A nanobody against a bacterial phytochrome domain protein

The target was a bacterial phytochrome chromophore attachment site domain-containing protein.

Target sequence: MVQTLHSLVSSLAIAQNESELRSRFMDCARELFEAETWGWKSLNDRFEIVDCELQGVSNTILKHYQEVGCDRDPLMRFAIEHHTPVHEQIIFTSEQWQCSLIYQHVFSRYHIEHIAIAPIIGNGRLLGKMYVART

Starting nanobody, numbered sequentially along the chain: EVQLVESGGGVVQPGGSLRLSCAASGSPVSDGLTAWYRQAPGKQRELVALINQDGLIISADSVKGRFTISRVNAKDTVYLQMNSLRPEDTALYYCYMFKVGPYDVDDYWGQGTLVTVSS

Predicted structure:
Amino acid sequence: MVQTLHSLVSSLAIAQNESELRSRFMDCARELFEAETWGWKSLNDRFEIVDCELQGVSNTILKHYQEVGCDRDPLMRFAIEHHTPVHEQIIFTSEQWQCSLIYQHVFSRYHIEHIAIAPIIGNGRLLGKMYVART
Amino acid sequence: EVQLVESGGGVVQPGGSLRLSCAASGSPVSDGLTAWYRQAPGKQRELVALINQDGLIISADSVKGRFTISRVNAKDTVYLQMNSLRPEDTALYYCYMFKVGPYDVDDYWGQGTLVTVSS
Repeated sequence: MVQTLHSLVSSLAIAQNESELRSRFMDCARELFEAETWGWKSLNDRFEIVDCELQGVSNTILKHYQEVGCDRDPLMRFAIEHHTPVHEQIIFTSEQWQCSLIYQHVFSRYHIEHIAIAPIIGNGRLLGKMYVART
Repeated sequence: EVQLVESGGGVVQPGGSLRLSCAASGSPVSDGLTAWYRQAPGKQRELVALINQDGLIISADSVKGRFTISRVNAKDTVYLQMNSLRPEDTALYYCYMFKVGPYDVDDYWGQGTLVTVSS
């Protein structure tokens, strides 16, 4: 999952057509990544969501995520700092993951046990993120 | 306070080897993800290799088969064994640690150790 996501982001994240990449990802993520939940979020310069497309999960997950905030999401922080896709097992042990605020307050409520995210970087700025997840 | 101190840099001929060491204090090296980054003059800092708490290793494609990251928890030290060195490996090499807690994350950088590969 993370290797496939890394390859996709590396080959397509520098593409001039972000909208086409988004459409292709949202149409194909279930088959490409065997994902049960996937999404695309576009962010402004203050890391606020300005657009979001989700599949396989209720949009109420966005409210719970906002209650935690992206600065308390270690996956997002690692991905932004290093401009790289990240899976929870890269930065957490299983125990650390299950005890984390982001897991307990957000992902466990939606039966999401495994998640990988990738930042979308343009001109050195975070433009958004894409993610794939499963039980 | 966590501190990371690199050592082992130097001047070496192409094809040579060096071993970098990163000694951690203020936190066990096993408590977080540790990594080596490098920055050549005029270039962006790039990941060389990382090792996480469970021993998962990820290396940059440019160094696969030549560089090996390892960790010795009893010494609180992370190593980068660099073999088959090339002039393009010339850079300042940094040790890095990323720690996750339930509510926050912390990251730490060393000062760097210089590796020069030249004839």

All the structures and binding effects described here were computed, and none was measured.

We began with L33I, in the nanobody's CDR1, and the variant was predicted to bind worse. L33 had rested against the target's F78 and I90, whereas with isoleucine the complex could not be modelled reliably. The two side chains are equal in size, so branching closer to the backbone may have spoiled the fit. The starting sequence remained our working design.

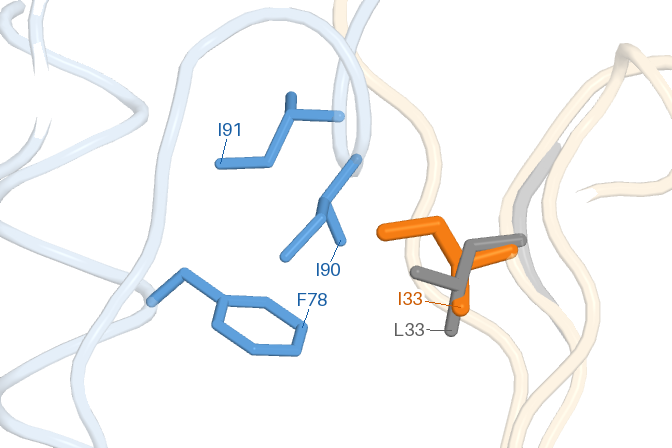
L33I beside target F78, I90 and I91, with the old side chain gray, the new one orange and the target's residues blue. The close-ups each come from a single predicted structure, whose polar contacts are dashed; only those that persist from model to model count as bonds in the text.

The prediction for P102G, in CDR3, was unfavorable for binding. P102 had made a backbone-to-backbone hydrogen bond with target L101, and the variant had no dependable placement. Glycine can form that bond too, but its flexibility may have loosened the loop. We kept proline.

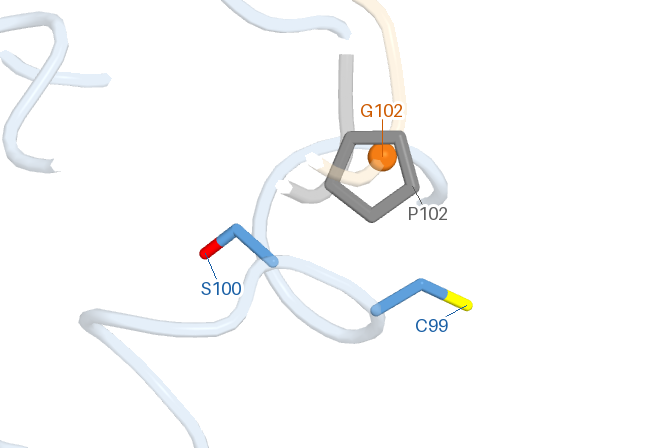
P102G near target C99 and S100.

D54S with V100Y made for a worse predicted binder and was dropped. In CDR2, D54 had only grazed target F92 and T93, while V100 in CDR3 had nestled among P74, I91, F92 and Q96. Tyrosine might have crowded that site, but the new arrangement was uncertain and neither substitution was tried alone.

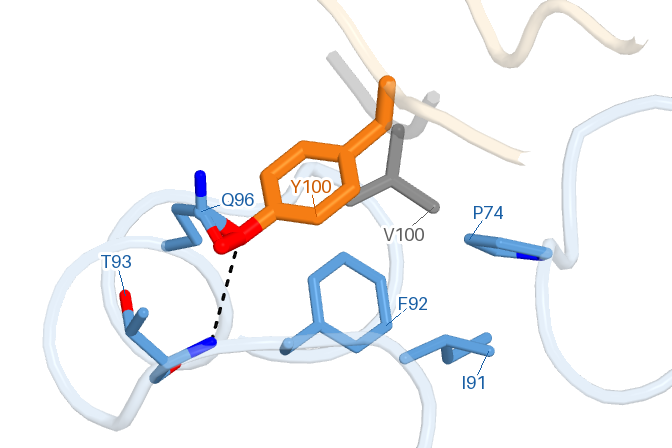
V100Y among target P74, I91, F92, T93 and Q96.

For the V105A variant, the model predicted far better binding. In CDR3, valine had packed against target P74 and R77, with its backbone hydrogen-bonded to R77. Alanine kept the bond and the P74 contact but gave up the packing on R77. A lost contact hardly explains a gain, though the smaller side chain may have let the loop settle more comfortably against this helix. This became the working design.

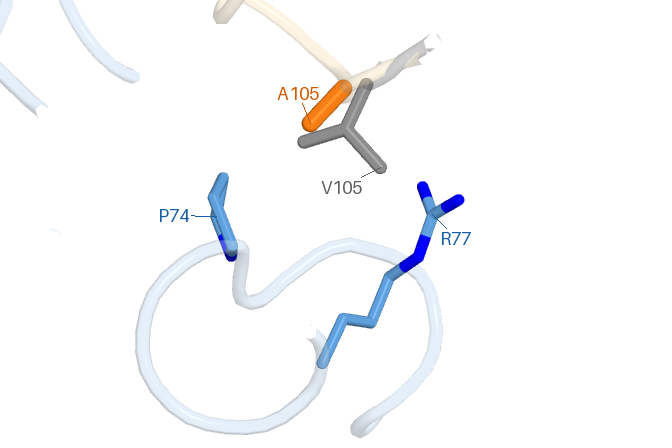
V105A beside target P74 and R77.

N52R with Y103F had a strongly unfavorable predicted effect, leaving no credible complex, and we discarded it. N52 in CDR2 had hydrogen-bonded to the target backbone at Q89 and I90, and Y103 in CDR3 had leaned on L101. Arginine is probably too long to reproduce asparagine's close-range bonding, although the pair could not be separated.

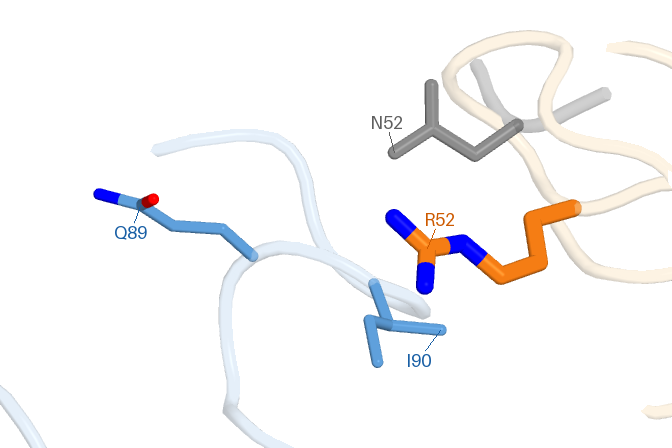
N52R beside target Q89 and I90.

L33G, L56F and V100I together gave a much worse binder in the prediction, with no settled position on the target. Glycine removed the side chain that now touched target F78, I90 and I91. Isoleucine enlarged the well-surrounded V100, and phenylalanine enlarged CDR2's L56, which had just brushed I90. A gap or crowding could have been responsible. None was kept.

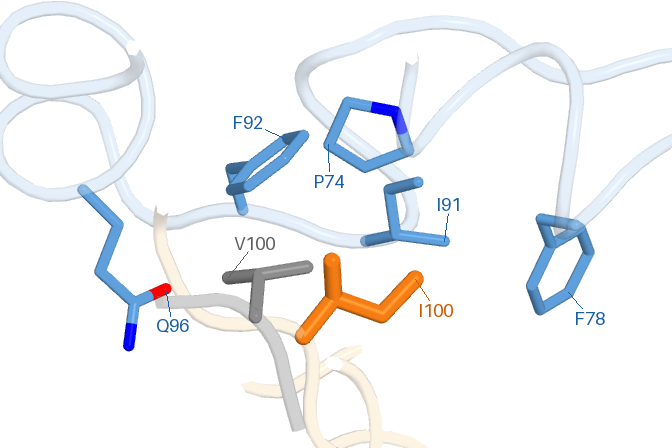
V100I among target P74, F78, I91, F92 and Q96.

With L33F alone, binding was predicted to be far worse, and we retained leucine. The model could no longer place the nanobody with confidence. Phenylalanine is hydrophobic too, so this suggested that the patch formed by target F78, I90 and I91 needed a particular shape, and that a rigid ring did not suit it.

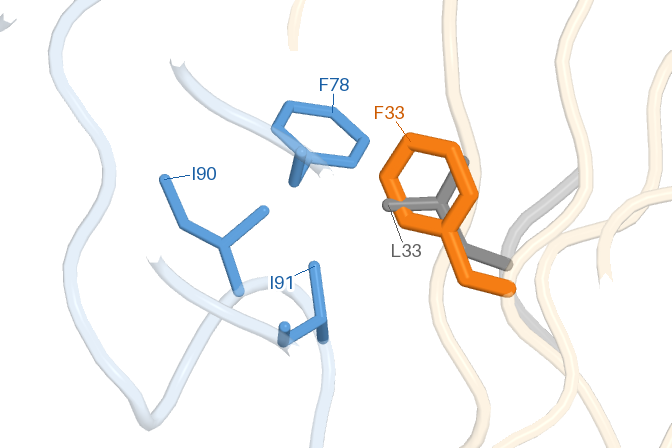
L33F against target F78, I90 and I91.

The computed effect of L33F, Y96R and A105V was very unfavorable, so these were dropped too. Y96, at the base of CDR3, had both packed on and hydrogen-bonded to target H82, and arginine removed its ring. The other substitutions had each already fared poorly against leucine and alanine, so the unresolved complex told us little about Y96 itself.

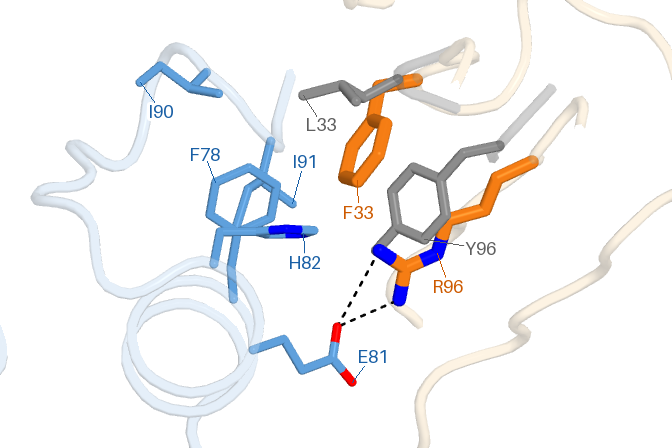
L33F and Y96R near target F78, E81, H82, I90 and I91.

D54T with I58R, both in CDR2, made for a better predicted binder and became the working design. Where aspartate had skimmed target F92 and T93, threonine skimmed only T93. Isoleucine had lightly touched I90, and arginine extended that light contact to V2, P85 and H87. Longer reach or a more positive charge may have helped, but such faint contacts did not settle the cause.

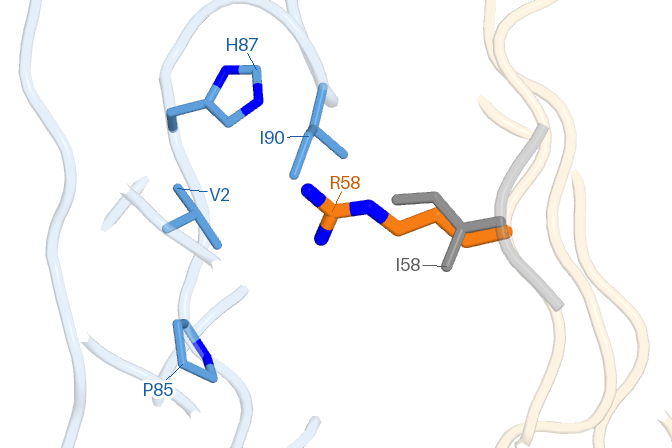
I58R near target V2, P85, H87 and I90.

For L33I, T54I and F98I combined, the interface was expected to bind far worse, and we kept none of them. T54 had been marginal, but L33 had covered target F78 and I90, and CDR3's F98 had covered P74, F78 and I91. Reshaping both partners of F78 may have undone the hydrophobic core, though the variant gave no trustworthy structure to check.

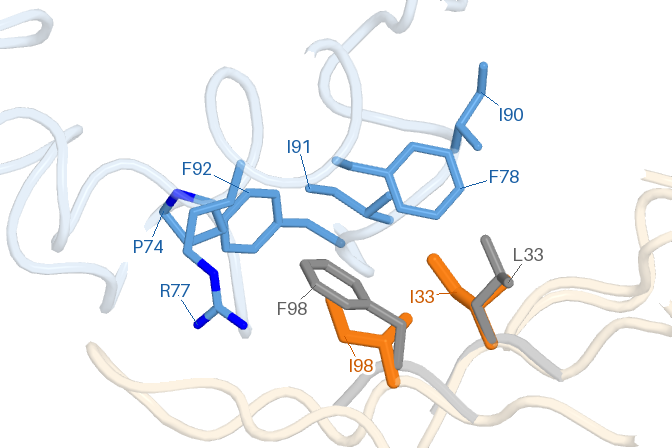
L33I and F98I, laid onto the earlier design's pose, near target P74, F78, I90 and I91.

The prediction for Q53F, P102M and D104W was heavily unfavorable, again without a reliable complex, and the working design stood. Q53 in CDR2 had packed on target T93 and hydrogen-bonded to Q96 and the I91 backbone, bonds that a phenylalanine side chain cannot make. That was a plausible cause, but we had also replaced the proline bonded to L101 and added bulk at CDR3's D104, which had grazed P74.

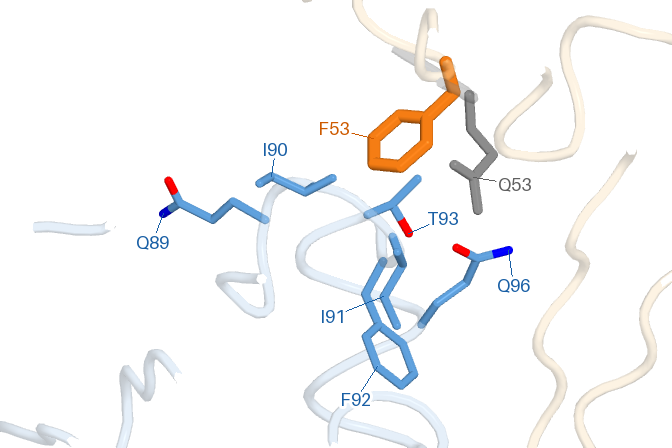
Q53F near target Q89, I90, I91, T93 and Q96.

L33W with D106Y yielded a far worse modelled binder and was set aside. D106 in CDR3 had scarcely met target R77, while L33 had packed on F78 and I90. The new contacts were uncertain, but the earlier phenylalanine result made the still larger tryptophan the likelier problem.

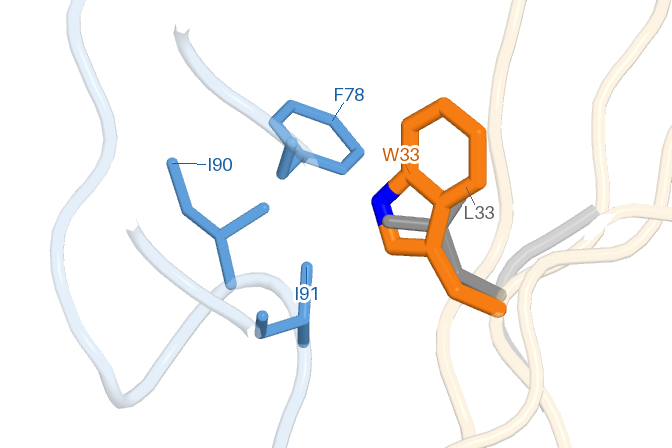
L33W against target F78, I90 and I91.

The P102Y variant was predicted to bind about the same, so proline stayed. Tyrosine preserved the backbone bond with target L101 and added packing on C99, S100 and L101. Elsewhere, the nanobody's R58 gained hydrogen bonds to T84 and the P85 backbone, while its Y103 lost contact with L101. Proline was evidently replaceable, but the added contacts brought no net benefit.

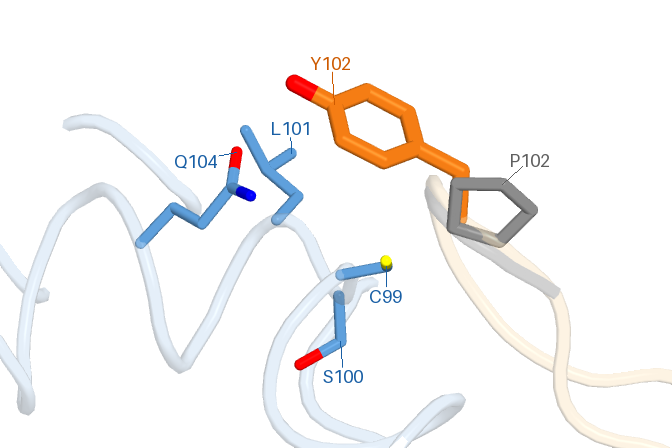
P102Y near target C99, S100, L101 and Q104.

The predicted effect of F98Y, P102Y and Y103D was favorable, and we carried all three forward. Y98 still packed on target F78 and I91, and exchanged packing on P74 for a hydrogen bond to its backbone. Y102 kept its L101 bond and lay against S100 and L101. D103 retained the L101 contact and formed a salt bridge with R72, in a target loop.

Elsewhere, the nanobody's L33 gained packing on I91, L56 packed on I90 and R58 bonded to T84, while V100 drew away from Q96. Since P102Y alone had been neutral, the new polar contacts at 98 and 103 were plausible contributors, but neither was isolated.

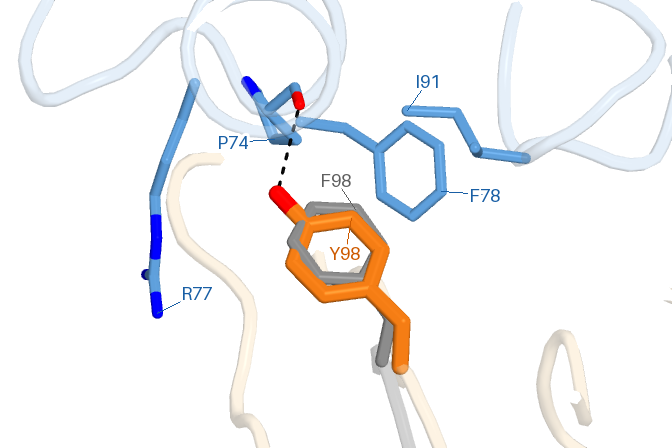
F98Y beside target P74, R77, F78 and I91.

L33I with Y98F made for a worse binder by prediction and was not kept. I33 touched target F78, I90 and I91 just as leucine had, while F98 reverted from hydrogen bonding with P74 to packing on it. This fitted a useful role for the tyrosine hydroxyl, but L33I had been unfavorable alone and could also account for the decline.

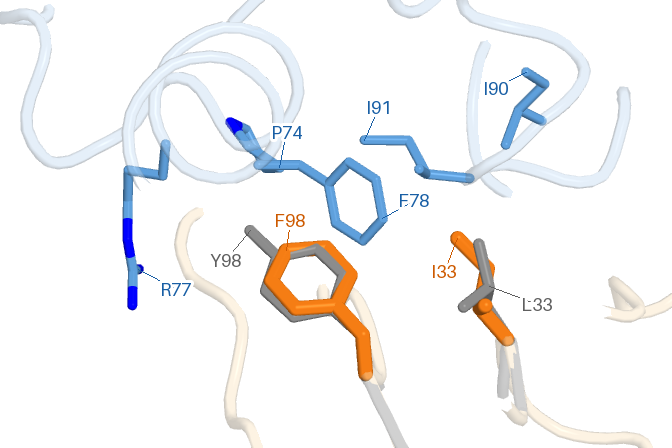
Y98F and L33I near target P74, R77, F78, I90 and I91.

With T34M in CDR1, predicted binding was essentially unchanged, and we kept threonine. Neither side chain made steady contact with the target, which probably explained the indifference, even next door to the sensitive L33.

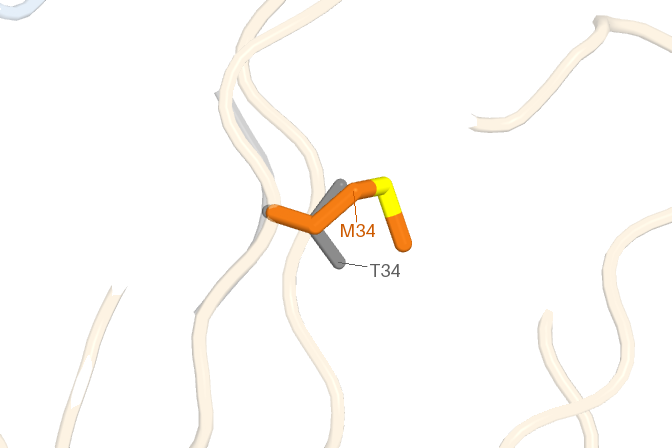
T34M, with no target residue close enough to be drawn.

The computed effect of L56I, G101S and D104G was roughly neutral, leaving the working design as it was. Packing on target I90 by L56 became a light touch on Q89 and I90. In CDR3, S101 lost glycine's faint contact with F92, and G104 grazed P74 as aspartate had. V100 regained Q96, while the R58 bond to T84 and the D103 salt bridge with R72 disappeared, suggesting that neither was indispensable.

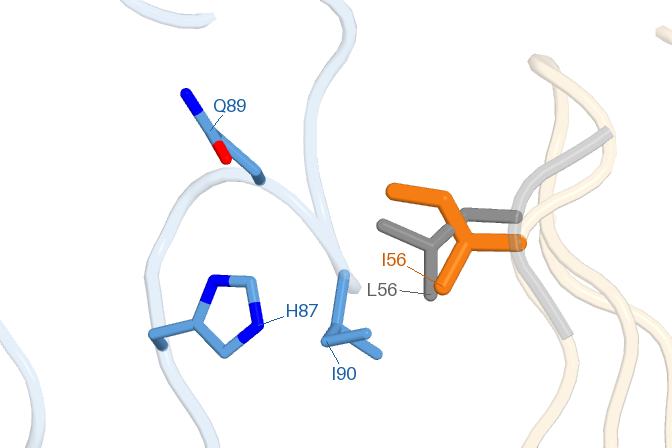
L56I near target H87, Q89 and I90.

The best design overall therefore carried D54T, I58R, F98Y, P102Y, Y103D and V105A. It was predicted to bind far better than the start, with moderate confidence in the modelled interface.

Final sequence: EVQLVESGGGVVQPGGSLRLSCAASGSPVSDGLTAWYRQAPGKQRELVALINQTGLIRSADSVKGRFTISRVNAKDTVYLQMNSLRPEDTALYYCYMYKVGYDDADDYWGQGTLVTVSS

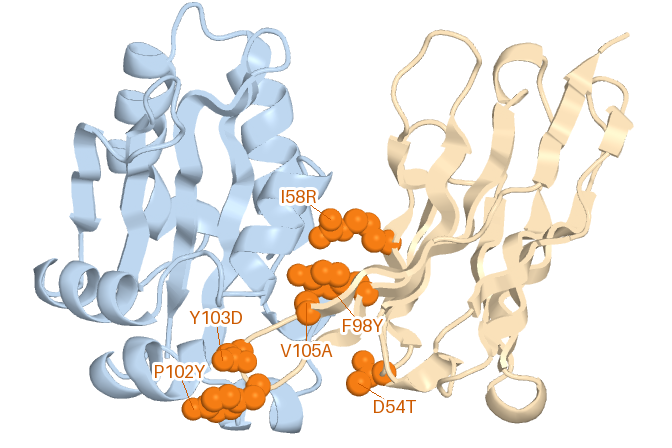
The whole final complex, with the target pale blue, the nanobody pale orange and the side chains that differ from the start as orange spheres.

So what did this target want? The predictions favored close hydrophobic packing on its P74, F78, I90, I91 and F92, supplied by leucine at nanobody position 33, an aromatic ring at 98, probably best as tyrosine, and a compact valine at 100. The clearest single preference was for alanine over valine at 105, with its backbone bonded to target R77.

Around that core, the favored designs kept N52 and Q53 bonded to the target backbone from Q89 to I91, framework Y37 and CDR3 Y96 on H82, and D107 paired with R77 despite nearby E81. These were never tested singly. Position 102 accepted proline or tyrosine, each bonded through its backbone to L101. Arginine at 58 and aspartate at 103 suited the target loops near T84 and R72, though their individual value remained uncertain.

The predictions argued against isoleucine or aromatic rings at 33 and glycine at 102. Less firmly, because they came in combinations, they discouraged emptying position 33, enlarging 100, removing the ring at 98 and replacing the hydrogen-bonding amides at 52 and 53.